User: Here is the target, a DUF4160 domain-containing protein from an unclassified Pleurocapsa: MGRIEELNIKGLQAFFRSSDHHPSHFHVKKSGKWEIRVYILTSSKNGLDYSFKFPKNNSVNLTSKEEKAILDFVTSNREKLLLDWSTQVCVREKMSDEP

And the starting nanobody: QVQLQESGGGLVQAGGSLRLSCAASGTLLSLYQVGWYRQAPGKERELVAGIERFDELEYADSVKSRFTISRDNAKNTVYLQMNSLKPEDTAVYYCAAIRYGRPSDLYWGQGTQVTVSS

Backbone model:
């Protein structure tokens, strides 16, 4: 699991998982609150592209401020994030290579 | 207004099968990741099975190979096929939907009781 130290937002941690799936993404976690997958290629200046990890509780309180800050980070660091995805993440294919 | 309605619960003997349905109104479930949760008395609610974005499936270890989640977009419904049921599967089962790109749109059904007798 590779931490993304460049995301400097109080209370949030960003990271890559060592084994994950397409399309390219990283994770942002607010401890005890939520975790999202942020899709690197499809996040644009007009909107963050993300999905929630299924919550344990019924809380999905990602704020507009947090959303904008994460979006600004992705758009400013896209090439580095894609390189890190390609070098740090072992991408598993669905079902097709099962021995 | 978005509403989720579970159905298909009931009493079943151990080893039996049930199929739960989560039908949506007021929206298209194809725009959502959808999961089945369960809560037994005195326990925390837990994710049982989910269909995430890009058709990624998630199952709790306790139900792997016994439960299958599926989606029928034409019927705007998500199913949970539960086979080889055990008494420890007894719980209220809830479906939940989270809209892609708008996670503040988290919706829950009212739940359906599943009771597995030994």
């Amino acid at each position: 699991m590779g931490r993304i130290e460049e995301l400097n937002i109080k209370g949030l941690q960003a990271f890559f998982r060592s084994s994950d799936h397409h399309p390219s993404h990283f994770h942002v976690k607010k401890s005890g609150k939520w975790e999202i997958r942020v899709y690197i290629l499809t996040s644009s200046k007009n909107g963050l592209d993300y999905s929630f990890k299924f919550p344990k509780n019924n809380s999905v309180n990602l704020t507009s401020k947090e959303e904008k800050a994460i979006l600004d980070f992705v758009t400013s660091n896209r090439e580095k994030l894609l390189l890190d995805w390609s070098t740090q993440v072992c991408v598993r294919e669905k079902m097709s290579d099962e021995p | 207004q978005v509403q989720l309605q579970e159905s298909g619960g009931g009493l079943v003997q151990a080893g039996g099968s049930l199929r739960l349905s989560c039908a949506a109104s007021g929206t298209l479930l194809s725009l959502y990741q959808v999961g089945w949760y369960r809560q037994a008395p005195g326990k925390e609610r837990e994710l049982v099975a989910g269909i995430e974005r890009f058709d990624e499936l998630e199952y709790a270890d306790s139900v792997k190979s016994r439960f299958t989640i599926s989606r029928d977009n034409a019927k705007n419904t998500v199913y949970l096929q539960m086979n080889s049921l055990k008494p420890e599967d007894t719980a209220v089962y809830y479906c939940a939907a989270i809209r892609y790109g708008r996670p503040s749109d988290l919706y829950w059904g009212q739940g359906t009781q599943v009771t597995v007798s030994s």

Where does it sit?

Model: Both chains are numbered sequentially, without an antibody numbering scheme. The nanobody lies along the target's strand from D49 to F52 and the following loop, including F54 and P55. Its CDR2 also reaches target H21, P23, R37, Y39 and K94. Every structure and binding change here comes from a model's predictions, with nothing measured at the bench. Each candidate is compared with the parent, the best design up to that point.

User: What does G35D do? That CDR1 glycine only grazes target F54.

Model: It is computed to be strongly unfavorable, and no reliable pose emerges. A charged side chain probably fits badly so close to the target's aromatic ring.

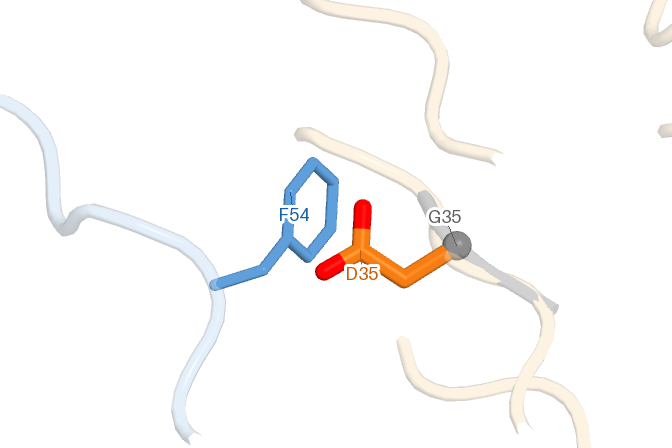
G35D beside target F54, overlaid on the parent's pose, with the old residue gray, the new one orange and the target blue. The close-ups each come from a single predicted structure, whose polar contacts are dashed; some don't hold up in repeat predictions, and the text doesn't count them.

User: And G101Q + D105E in CDR3? G101 makes a backbone hydrogen bond with target Y50, while D105 has no lasting contact.

Model: This is a better predicted binder and becomes the parent. Q101 hydrogen-bonds to target D49, binder S104 gains a bond to target Y50, and E105 stays free. Extra polar contacts along the strand may help, though the two mutations share the credit.

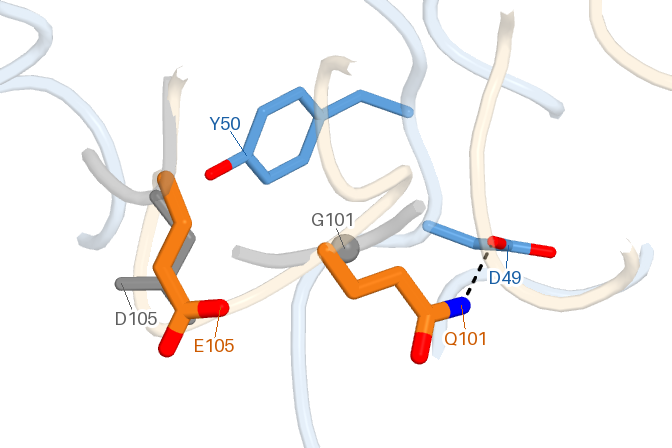
G101Q + D105E with target D49 and Y50.

User: What about R99P, where the CDR3 arginine just brushes target F52?

Model: The mutation is computed to be favorable and is kept. The proline makes no steady contact, but the pose shifts. Binder Y100 now pairs backbones with target F52, and Q101 rests on target Y50 and bonds to its backbone, while S104 loses its bond there. Proline restricts the backbone, so it may shape CDR3 to follow the strand.

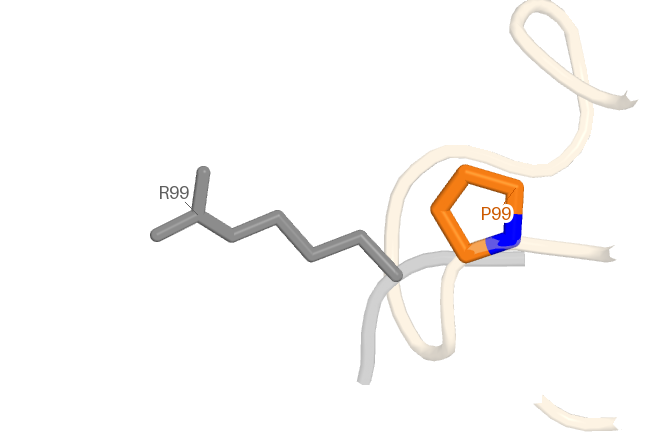
R99P, with no target residue near enough to draw.

User: How does V34M + R53H + Y100R fare? V34 skims target F54. R53 lies against target Y39 and S51 and forms a salt bridge with D49. Y100 touches target S51 besides its backbone pairing.

Model: Predicted binding is about the same, so the parent stays. M34 remains marginal, and H53 keeps the packing but loses the salt bridge. R100 bridges to target D49 instead, which may compensate.

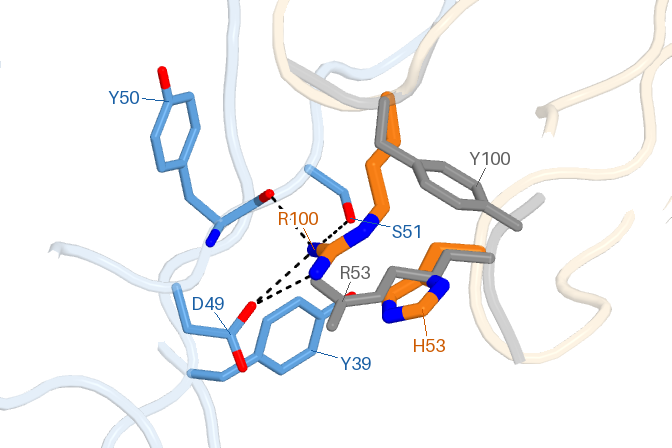
R53H and Y100R with target Y39, D49, Y50 and S51.

User: Take R53Y + I98V. R53 holds those same contacts, and I98 in CDR3 rests on target F54 and P55.

Model: That makes a far poorer predicted binder. The pose moves, Y53 has no stable partner, and V98 hardly reaches the target. Binder F54 also leaves target P23 and Y39. Losing a charge pair while shrinking a hydrophobic contact probably loosens both loops.

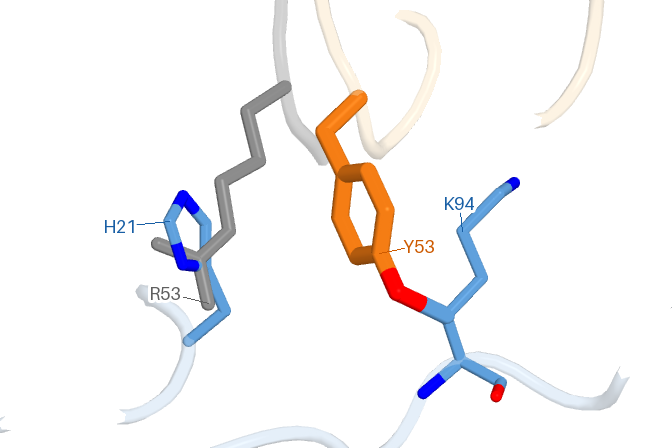
R53Y near target H21 and K94, with the parent overlaid on the new pose.

User: What of F54Y + E56L + R102K? In CDR2, F54 sits on target P23 and Y39, and E56 against H21 and K94. R102 touches target N61.

Model: The set is computed to be unfavorable. Y54 keeps its packing and adds hydrogen bonds to target T42 and D49, but L56 loses target K94 and K102 barely reaches N61. Those losses may outweigh the new bonds.

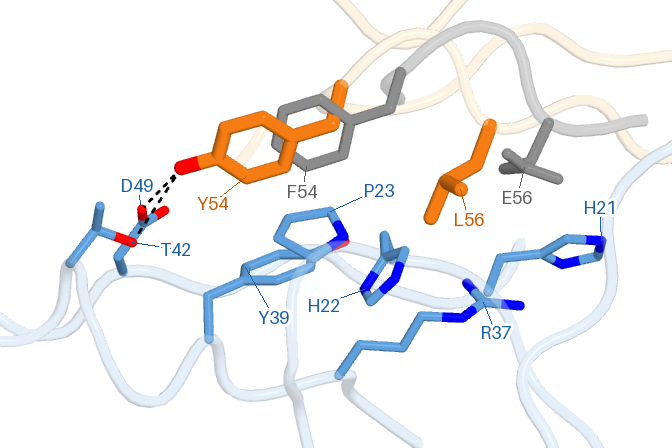
F54Y and E56L among target H21, P23, R37, Y39, T42 and D49.

User: And F54Y + E56I + P103S? The CDR2 residues start as before, and P103 leans on target F52.

Model: Here the predicted binder is much poorer. Y54 stays on target P23 and Y39, and I56 meets H21 and R37. S103 only grazes target F52 and N61, while binder Y100 and Q101 lose their bonds to the strand. The proline may have been bracing CDR3, though its effect is not isolated.

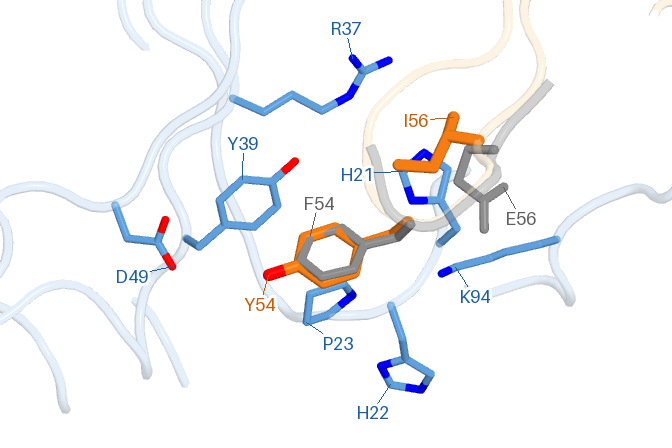
F54Y and E56I among target H21, P23, R37, Y39, D49 and K94.

User: What does Y100R do alone, given the tyrosine's contact with target S51 and backbone bond to F52?

Model: It is computed to be roughly neutral and is not kept. Arginine preserves both contacts, this time without bridging to target D49. The position seems to work mainly through its backbone.

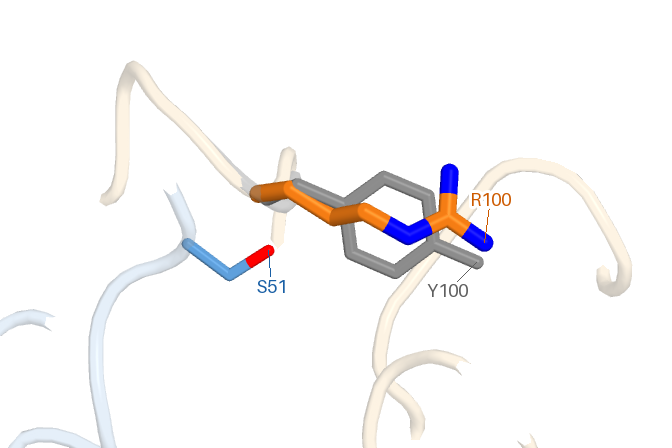
Y100R beside target S51.

User: How about S104Q? The serine hydrogen-bonds to target N61 through both backbone and side chain.

Model: A poorer predicted binder results. Q104 retains the side-chain bond but loses the backbone one, and binder Y37 and I98 lose their contacts with target P55. In this parent, the longer side chain may disturb how CDR3 sits.

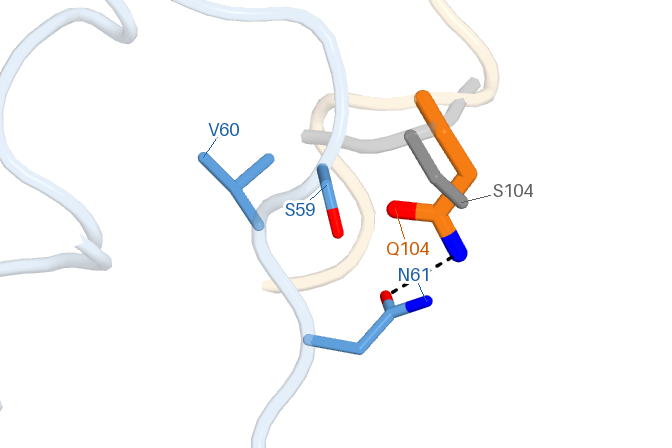
S104Q with target S59, V60 and N61.

User: What happens with G50R, at a CDR2 glycine that barely meets target F54?

Model: It is computed to be highly unfavorable, with no trustworthy pose. Like G35, this glycine probably leaves room for the target's ring, and a bulky, charged arginine would crowd it.

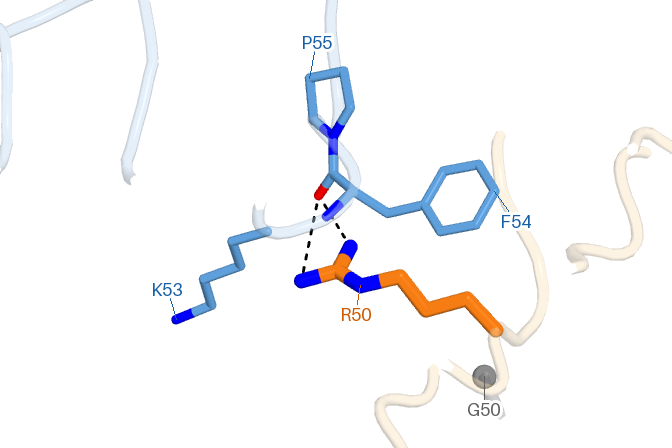
G50R near target K53, F54 and P55.

User: And I98M, where isoleucine covers target F54 and P55?

Model: Methionine gives a better predicted binder, which becomes the parent. It keeps both contacts and reaches target F52 too, while binder E52 gains packing on target K53 and a bond to the F54 backbone. A flexible, unbranched side chain probably fits this hydrophobic patch more fully.

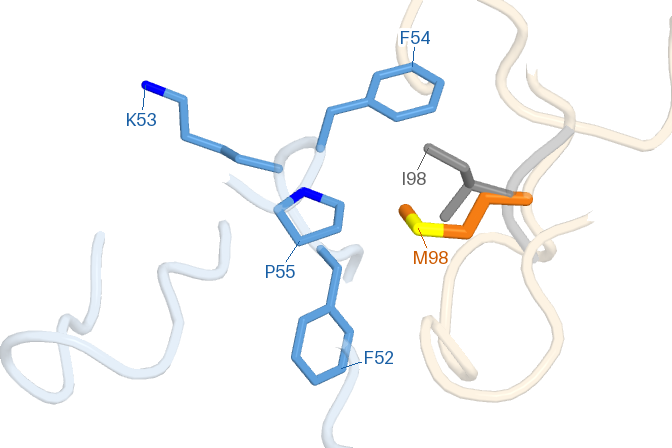
I98M with target F52, K53, F54 and P55.

User: What about E56F + E58N? E56 now bonds to target H21 and touches R37, close to the like-charged D20. E58 forms salt bridges with target R37 and K53.

Model: The prediction hardly changes, and the parent remains. F56 spreads over target H21, P23, H25, R37 and Y39, while N58 gives up both salt bridges. Broader packing and relief of charge repulsion may offset that loss.

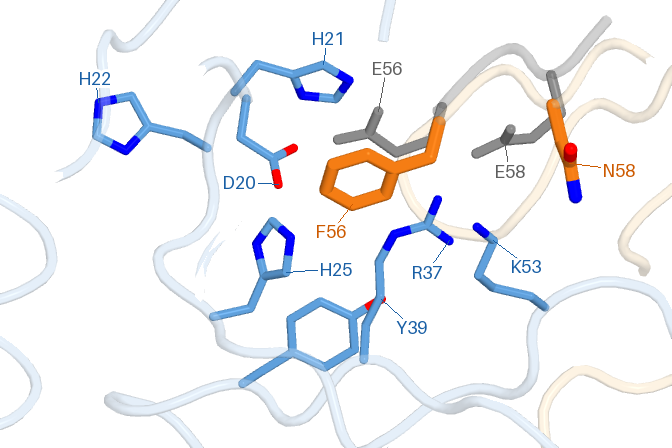
E56F + E58N among target D20, H21, H25, R37, Y39 and K53.

User: Consider R53T + P103K. R53 still contacts target Y39, S51 and D49, and P103 now touches target F52, S59 and N61.

Model: The pair is computed to be very unfavorable. The nanobody adopts a different pose, with T53 on target H21 and K103 lacking a steady contact. Removing anchors from two loops at once is a plausible cause.

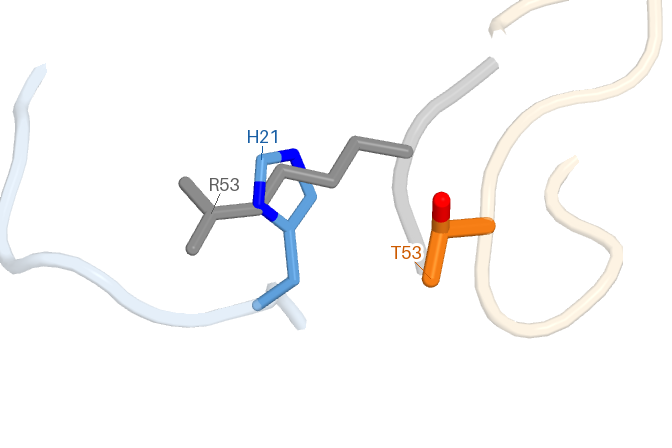
R53T near target H21, with the parent overlaid on the new pose.

User: And Q101G + S104Y? Q101 lies on target Y50 and bonds to its backbone, while S104 bonds to target N61.

Model: This candidate is a far poorer predicted binder. G101 loses contact, and Y104 settles on target Y50 and F52. Binder Y100 and P103 both lose their hold on target F52, suggesting that the new ring competes for the surface CDR3 was using.

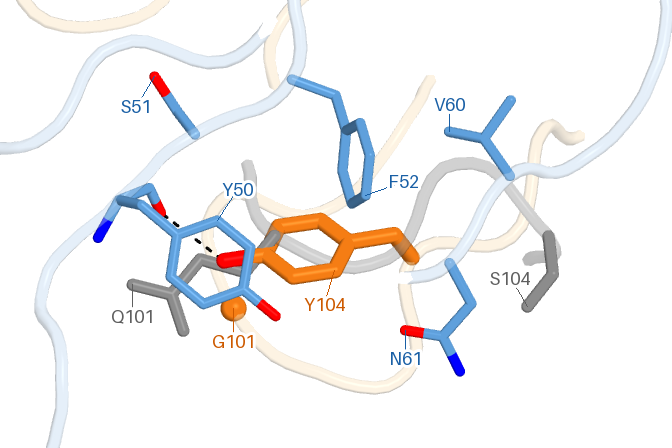
Q101G + S104Y with target Y50, S51, F52, V60 and N61, the parent overlaid on the new pose.

User: What does R102K do by itself? The arginine now only brushes target N61.

Model: It leaves predicted binding essentially unchanged and is not carried forward. Lysine keeps the charge and just skims target F52 and N61, so little seems to depend on the choice.

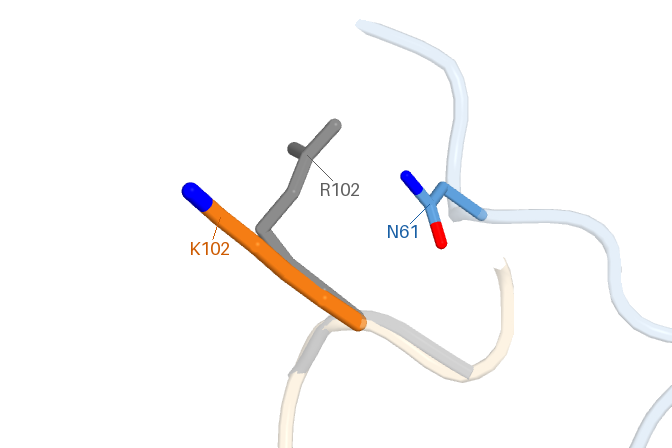
R102K beside target N61.

User: How does L29I + V34M + Q101G turn out? L29 has no regular contact, V34 grazes target F54, and Q101 holds target Y50.

Model: Together they are computed to be unfavorable. The CDR1 contacts hardly change, but G101 releases target Y50, and binder Y100 loses its backbone bond to target F52. That points toward the glycine without proving it.

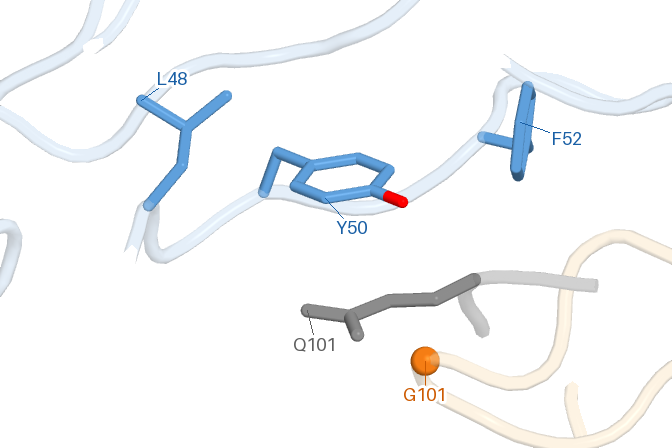
Q101G near target L48, Y50 and F52.

User: Then what about Q101G alone, with the glutamine starting on target Y50?

Model: It too is a poorer predicted binder. Glycine barely reaches target Y50 and F52, and binder S104 loses its bonds to target N61. This isolates a contribution from Q101, which probably steadies the loop against the strand.

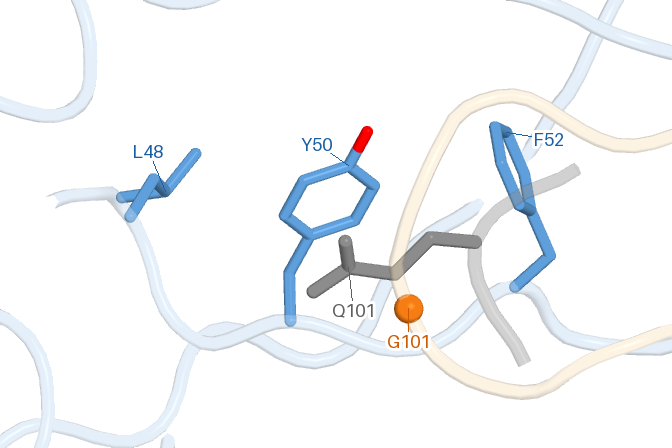
The single mutation Q101G near target L48, Y50 and F52.

User: And V34R + S104Q + L106T? V34 skims target F54, S104 bonds to target N61, and L106 rests on target P55.

Model: The combination is computed to be favorable and becomes the parent. R34 stays marginal, but CDR3 turns toward target N58: Q104 pairs backbones with it, T106 hydrogen-bonds to it, and P103 packs against it. Binder E44 also gains a salt bridge with target K56. S104Q alone was unfavorable in an earlier parent, so its value probably depends on its neighbors, and no single mutation can take the credit.

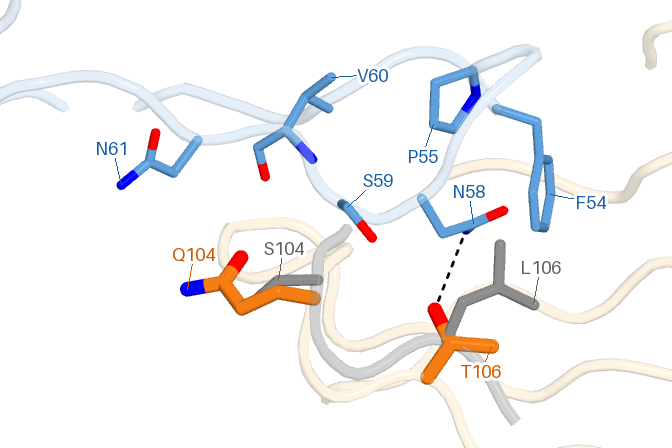
S104Q and L106T with target F54, P55, N58, S59, V60 and N61.

User: Which design is best overall?

Model: That one, carrying V34R + I98M + R99P + G101Q + S104Q + D105E + L106T. It is a far better predicted binder than the start, with a confidently modelled interface.

Its sequence is: QVQLQESGGGLVQAGGSLRLSCAASGTLLSLYQRGWYRQAPGKERELVAGIERFDELEYADSVKSRFTISRDNAKNTVYLQMNSLKPEDTAVYYCAAMPYQRPQETYWGQGTQVTVSS

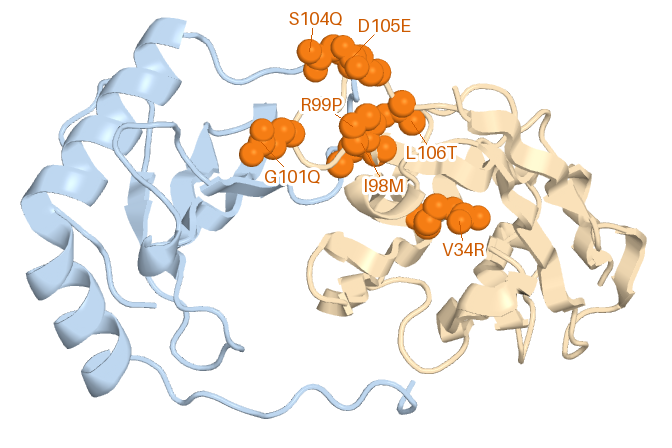
The final complex, with the target pale blue, the nanobody pale orange and the mutated side chains as orange spheres.

User: So what does this target want from a binder?

Model: The predictions favor hydrophobic cover for target F52, F54 and P55, with methionine at binder position 98 and proline at 103, and with binder Q33 and Y37 bonding to the adjacent target backbone. They also favor a CDR3 that follows the strand: proline at 99, a backbone bond from either tyrosine or arginine at 100, and glutamine at 101 against target Y50. Polar contacts from binder 104 and 106 suit target N58, at least in combination.

In CDR2, the best design pairs binder R53 with target D49 and binder E52 and E58 with target R37, while binder F54 rests on target P23 and Y39. Some of these charge pairs appear replaceable when other contacts compensate.

The predictions argue against large or charged replacements for binder G35 and G50, and against glycine at 101. Combinations that remove P103, put tyrosine at 104, or replace R53 without another partner for target D49 also fare badly.